A phenylalanine stood out on a largely acidic helix of the target, bacterial archease, offering a broad nonpolar surface among glutamates and aspartates. A 63-residue minibinder lay against this site, with its first helix running along the target's helix and its second passing near a neighbouring strand.

Target sequence: MATARPRYEPLEHTAEAGIIARGATLAEAFANAAEGMYALQLELDGIEEREEREVALEGESPEALLIDWLLELIFLTDTEGLVFRRFLVEELSETRLRARAWGERFDPERHQAHNVGVKAVTRHLLEIGREDGGYRVQVLFDI

Starting binder sequence: PSEALRELMYPIHREMLEINRALFRAEKRDGDDDDDDELDELADELLELMHQFMQVKREYRAQ

That phenylalanine was the target's F75. Every swap below was made in the binder, and each design was built from and compared with the incumbent, the best design up to that point. All structures and binding effects here came from computation, and none from measurement.

## Design 1: F53Y

The binder's F53, on its second helix, rested against the target's F75. Swapping it for tyrosine gave a far better predicted binder, which became the incumbent. Y53 kept the contact with F75 and also reached the target's D78, packing against it and forming a hydrogen bond. Tyrosine is phenylalanine plus a hydroxyl, so the gain probably came from supplying a donor to a nearby carboxylate while preserving the ring.

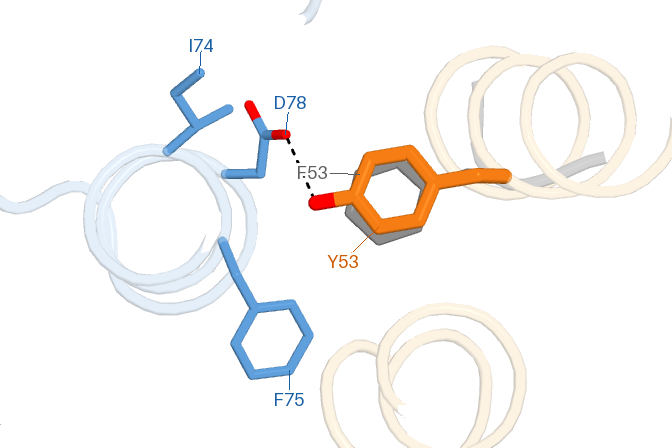
The F53Y swap beside the target's I74, F75 and D78, with the old side chain in gray, the new one in orange and target residues in blue. These views use one predicted model apiece and draw its polar contacts as dashes; the text goes by what most predictions agree on, which may be fewer bonds.

## Design 2: R21Y

On the first helix, R21 formed a salt bridge with the target's D68, hydrogen-bonded to the backbone of E58 and lay against E60. With tyrosine there, the design was a far poorer predicted binder. Y21 packed on the target's G59 and E60 and hydrogen-bonded to E60, but the links to D68 and E58 were gone. A bulky, rigid ring may have fitted badly beside this acidic loop, despite its new bond.

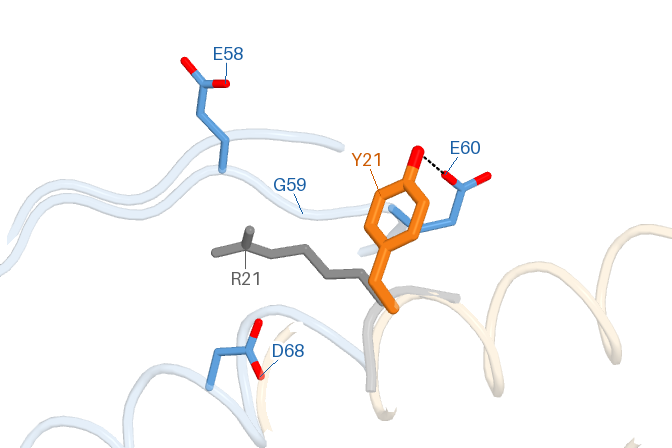
R21Y near the target's E58, G59, E60 and D68.

## Design 3: H13Y+M54W

The binder's H13 sat against the target's L71, E72 and F75 and hydrogen-bonded to E72, while M54 touched the target's K119. Enlarging both produced a much poorer predicted binder. Y13 kept the same neighbours and added a bond to the E72 backbone, and W54 still met K119, although the binder's L17 lost touch with the target's L71. The larger rings may have disturbed the fit between the chains, but neither could be blamed individually.

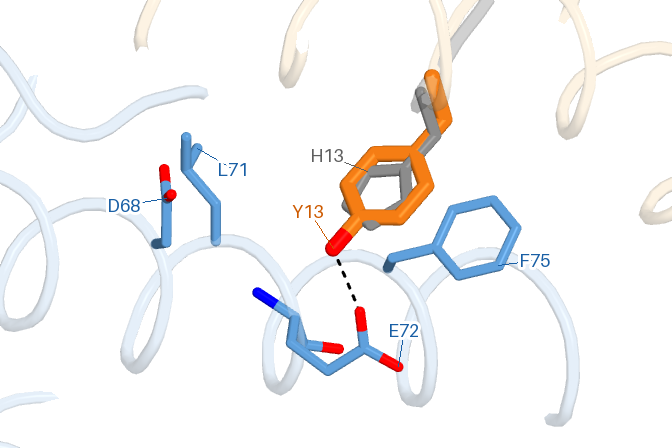
H13Y with the target's D68, L71, E72 and F75.

## Design 4: R6S+E27P

These swaps lay near opposite ends of the first helix. R6 packed on the target's F75 and T79 and paired with E80, and E27 formed a salt bridge with the target's R123. The result was a poorer predicted binder. S6 only grazed F75 and T79, P27 had no lasting contact, and the binder's K28 lost its hydrogen bond to the target's E60 backbone. The missing charge pairs could have contributed, as could proline's tendency to disrupt a helix.

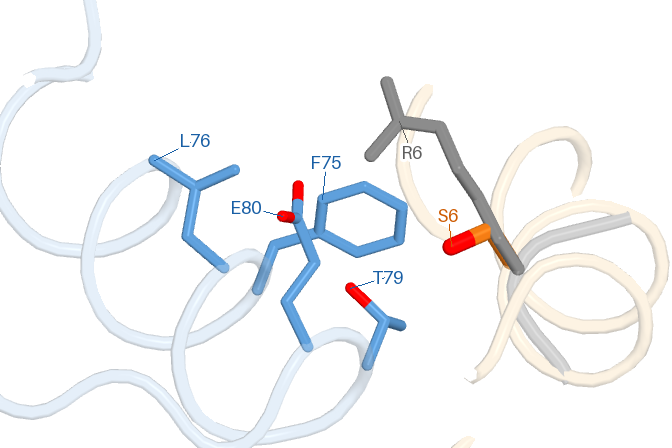
R6S beside the target's F75, L76, T79 and E80.

## Design 5: R6Y+N20H

Here R6, with its contacts to the target's F75, T79 and E80, was replaced along with N20, which hydrogen-bonded to the target's D68. This design was neither a better nor a poorer predicted binder, and the incumbent stayed. Y6 lay on F75 and H20 on the target's I67. The polar links of both old residues disappeared, as did the bonds from the binder's K28 and R61 to the target's backbone. Ring packing may have offset those losses, or the bonds may have contributed little.

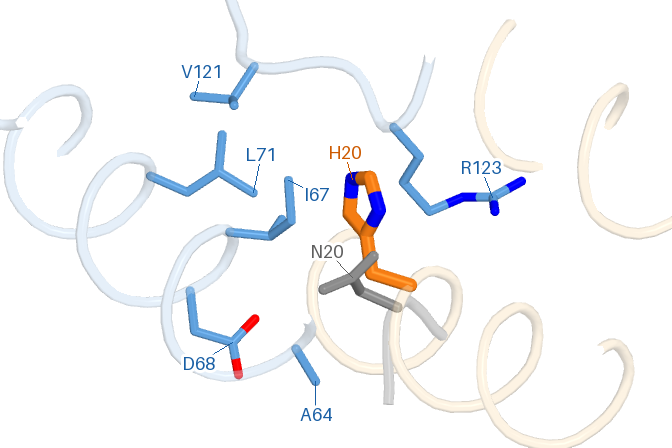
N20H among the target's A64, I67, D68, L71, V121 and R123.

## Design 6: M9S+M54Y

The binder's M9 covered the target's T79, and M54 leaned on K119. Shrinking the first and making the second aromatic yielded a far poorer predicted binder. S9 scarcely reached F75 or T79, whereas Y54 still touched K119. Lost nonpolar cover at T79 was a plausible cause. This was also another large drop involving a ring at position 54, though each time a second swap clouded the reading.

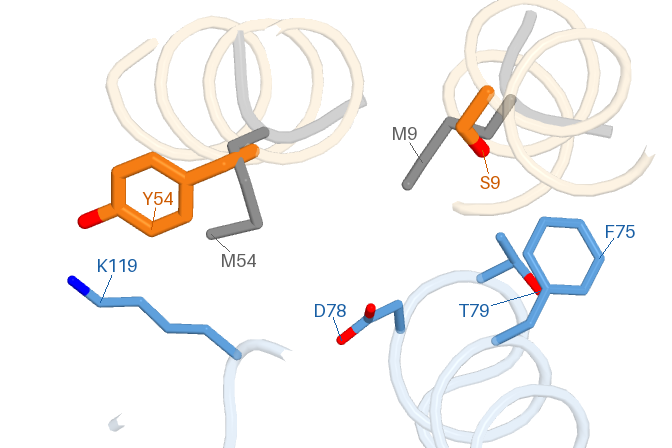
M9S and M54Y with the target's F75, D78, T79 and K119.

## Design 7: K28R

The binder's K28 donated a hydrogen bond to the backbone of the target's E60. Arginine made an equally good predicted binder and was not carried forward. R28 formed the same bond, suggesting that either long, positive side chain could serve at this edge of the site.

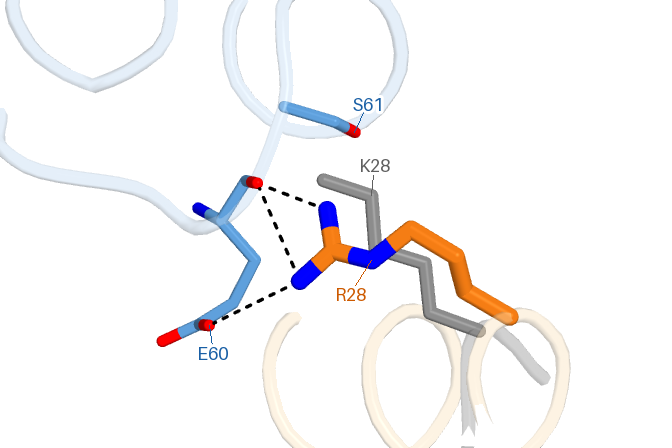
K28R next to the target's E60 and S61.

## Design 8: R21S+F24I

R21 engaged the target's E58, E60 and D68, while F24 spread over E63, A64, I67, R123 and L126. Making both smaller gave a better predicted binder, and the pair entered the incumbent. S21 only brushed E60, A64 and D68, and I24 packed on E63 and A64. The binder's K28 exchanged its backbone bond for a salt bridge with the target's E63.

Smaller side chains may have let the helix settle more comfortably, though the credit belonged to the pair. Since R21's salt bridge could be given up here, the drop with Y21 more likely reflected the ring than the lost charge.

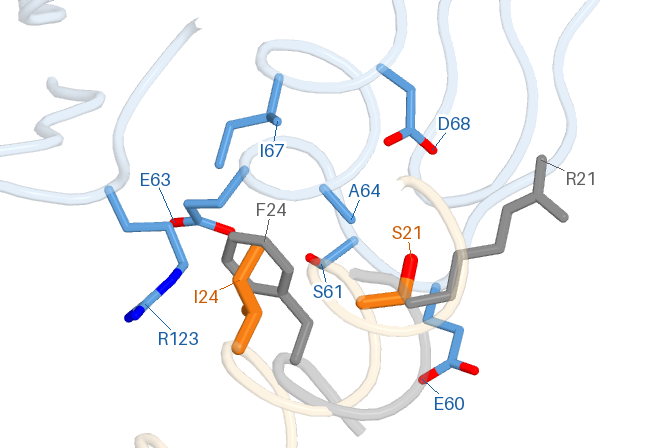
F24I and R21S with the target's E60, S61, E63, A64, I67, D68 and R123.

## Design 9: L23I+I24M

The binder's L23 lay against the target's R123, and I24 against E63 and A64. A poorer predicted binder emerged from exchanging them for other nonpolar residues. I23 and M24 kept the same partners, but the binder's N20 lost contact with the target's I67. The altered shapes perhaps shifted the local packing, although the contacts explained little.

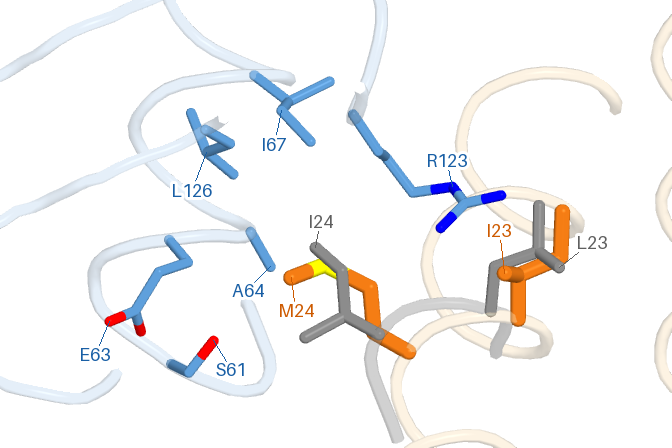
I24M and L23I near the target's S61, E63, A64, I67, R123 and L126.

## Design 10: R6L+M50I

In this incumbent, R6 rested on the target's T79, and M50 on the second helix only skimmed A120 and D142. The doubly swapped design was a far poorer predicted binder. L6 moved onto the target's F75 and I50 packed on A120, while the binder's L5 lost T79. Reduced cover of T79 or a branched side chain crowding the strand might have been responsible. Losing arginine alone seemed insufficient, since the design containing R6Y had held level.

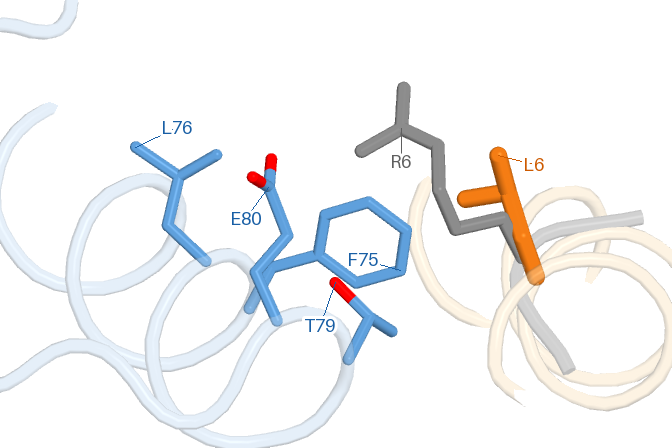
R6L beside the target's F75, L76, T79 and E80.

## Design 11: P1V+S21T

P1, at the binder's tip, had no stable contact, and S21 lightly touched the target's E60, A64 and D68. Valine and threonine left the design about as good a predicted binder as the incumbent, so neither was kept. V1 remained free, and T21 packed on E60 while the binder's R25 stopped doing so. Position 21 apparently had room for an extra methyl group but gained little from it.

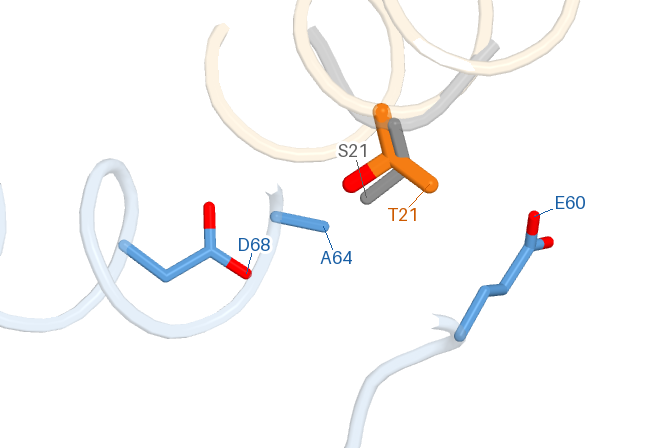
S21T with the target's E60, A64 and D68.

## Design 12: L17M+L23M

The binder's L17 packed on the target's D68 and L71, and L23 on R123. With methionine at both, the design was a comparable predicted binder, and the incumbent remained. M17 touched D68 but not L71, M23 kept R123, and the binder's R25 no longer lay against E60. Flexible nonpolar chains of similar size seemed to be adequate substitutes.

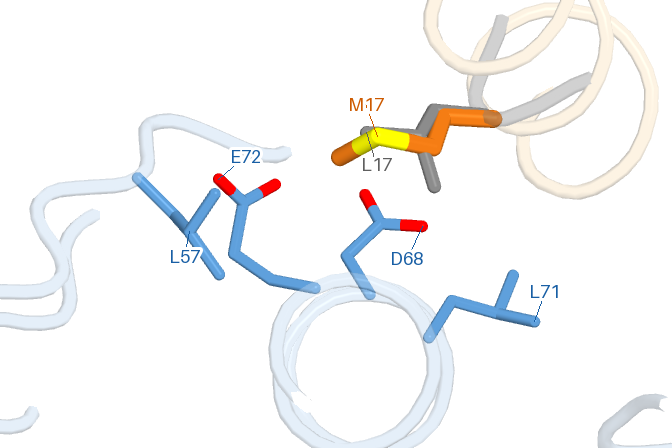
L17M among the target's L57, D68, L71 and E72.

## Design 13: R6N+H13N

R6 touched the target's T79, and H13 packed on L71 and F75 while hydrogen-bonding to E72. Asparagine at both positions made a far poorer predicted binder. The complex could not be modelled with confidence, so no new contacts could be assigned. Short amides plausibly left the surface around F75 uncovered, but the two effects could not be separated.

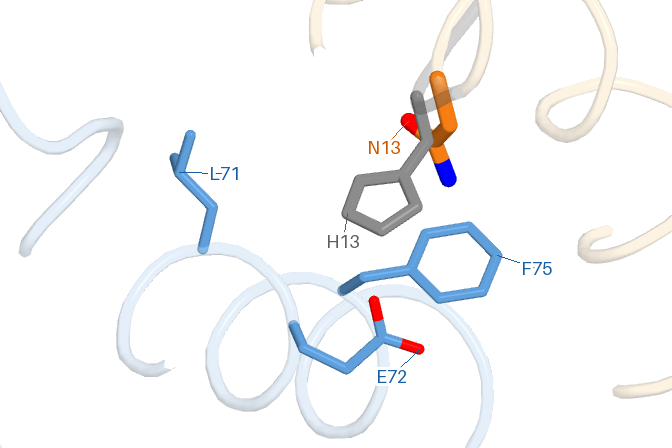
H13N, with the variant laid onto the earlier design's pose, beside the target's L71, E72 and F75.

## Design 14: D37A

D37, on the binder's second helix, made no sustained contact with the target. The alanine version was an essentially unchanged predicted binder and was set aside. A37 also stayed clear of the target, which probably explained why removing the charge mattered so little.

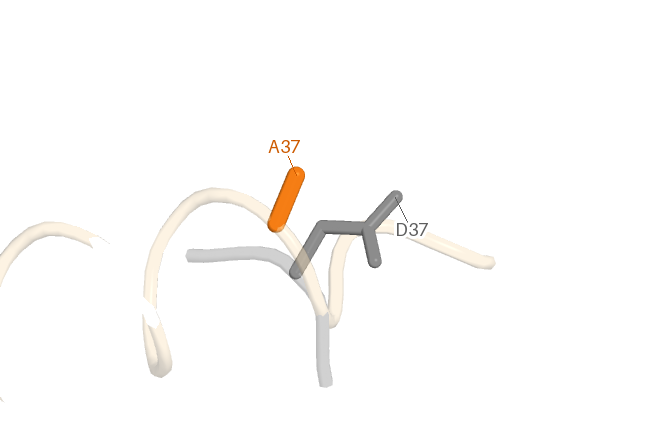
D37A, with no target residue close enough to be drawn.

## Design 15: L5N+Y53F

The binder's L5 packed on the target's T79, and Y53 lay on F75 and D78, hydrogen-bonding to the latter. This pair of swaps gave a much poorer predicted binder. Its placement on the target was too uncertain to read contacts from. The drop agreed with the value of the tyrosine hydroxyl seen in Design 1, although putting a polar residue beside T79 may have added to it.

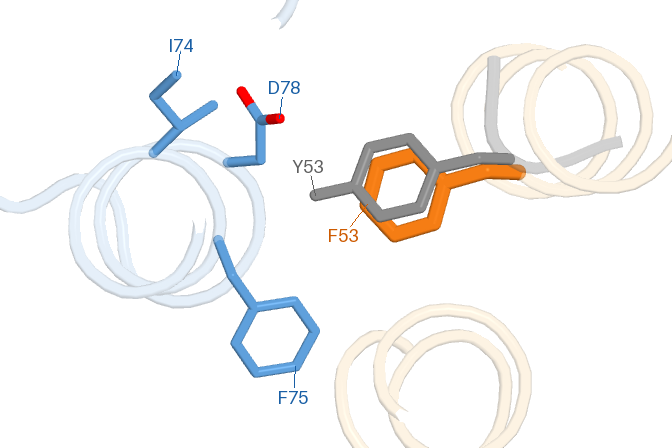
Y53F beside the target's I74, F75 and D78.

## Design 16: Y10T

From the first helix, Y10 packed against the target's F75. Threonine in its place made the design a poorer predicted binder. T10 hardly reached F75, and the binder's L5 lost contact with T79. This lone swap suggested that a large side chain at position 10 both covered F75 and helped seat the start of the helix.

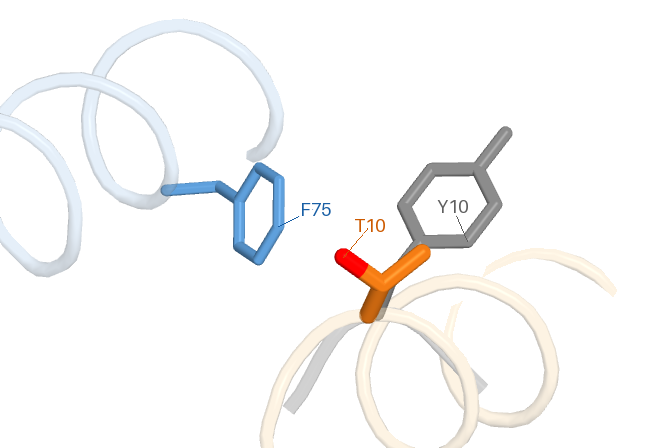
Y10T next to the target's F75.

## Design 17: M50Q+M54Q

M50 made only glancing contact with the target's A120 and D142, and M54 packed on K119. Two glutamines produced a better predicted binder, which replaced the incumbent. Q50 grazed A120 and Q54 kept K119, while the binder's R25 lost its packing on E60. No new bond accounted for the gain. Glutamine is about as long as methionine but polar, and may have suited this charged, partly exposed edge better.

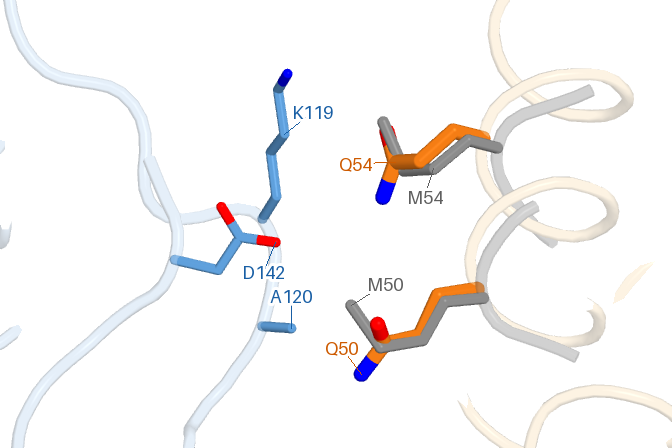
M54Q and M50Q with the target's K119, A120 and D142.

## The resulting binder

Design 17 was the best overall, carrying R21S+F24I+M50Q+F53Y+M54Q. It was a far better predicted binder than the starting design, and its interface was modelled with confidence.

Final binder sequence: PSEALRELMYPIHREMLEINSALIRAEKRDGDDDDDDELDELADELLELQHQYQQVKREYRAQ

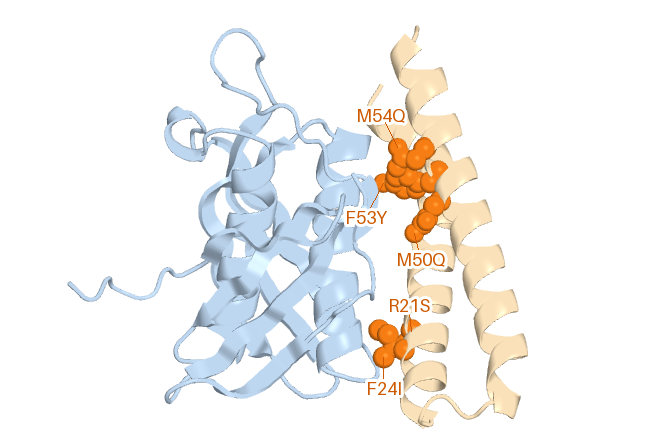
The whole final complex, with the target in pale blue, the binder in pale orange and the side chains that differ from the start as orange spheres.

## What the target wanted

Above all, the predictions favored surrounding the target's F75 with rings from binder positions 10, 13 and 53. Tyrosine at 53 had the clearest support, joining that packing to a hydrogen bond with the target's D78, which the binder's K57 and R61 also engaged. Y10 supplied bulk, H13 bonded to the target's E72, and R6 added cover on F75. The nonpolar L5 and M9 shielded the target's T79, and L17 lay on L71.

Toward the other end of the first helix, the predictions favored a small residue at 21 together with isoleucine at 24, which in the final model touched the target's E63, A64, I67 and R123. Complementary charges lined this region, with the binder's R25, E27 and K28 pairing with the target's E60, R123 and E63, respectively. Facing the target's K119 and A120, glutamines at 50 and 54 were preferred as a pair.

The clearest things to avoid, by these predictions, were tyrosine at 21 and shrinking Y10. Large rings at 54, replacements of H13, short polar residues at 5, 6 or 9, isoleucine at 50 and proline at 27 also appeared only in poorer predicted binders, though always alongside another swap.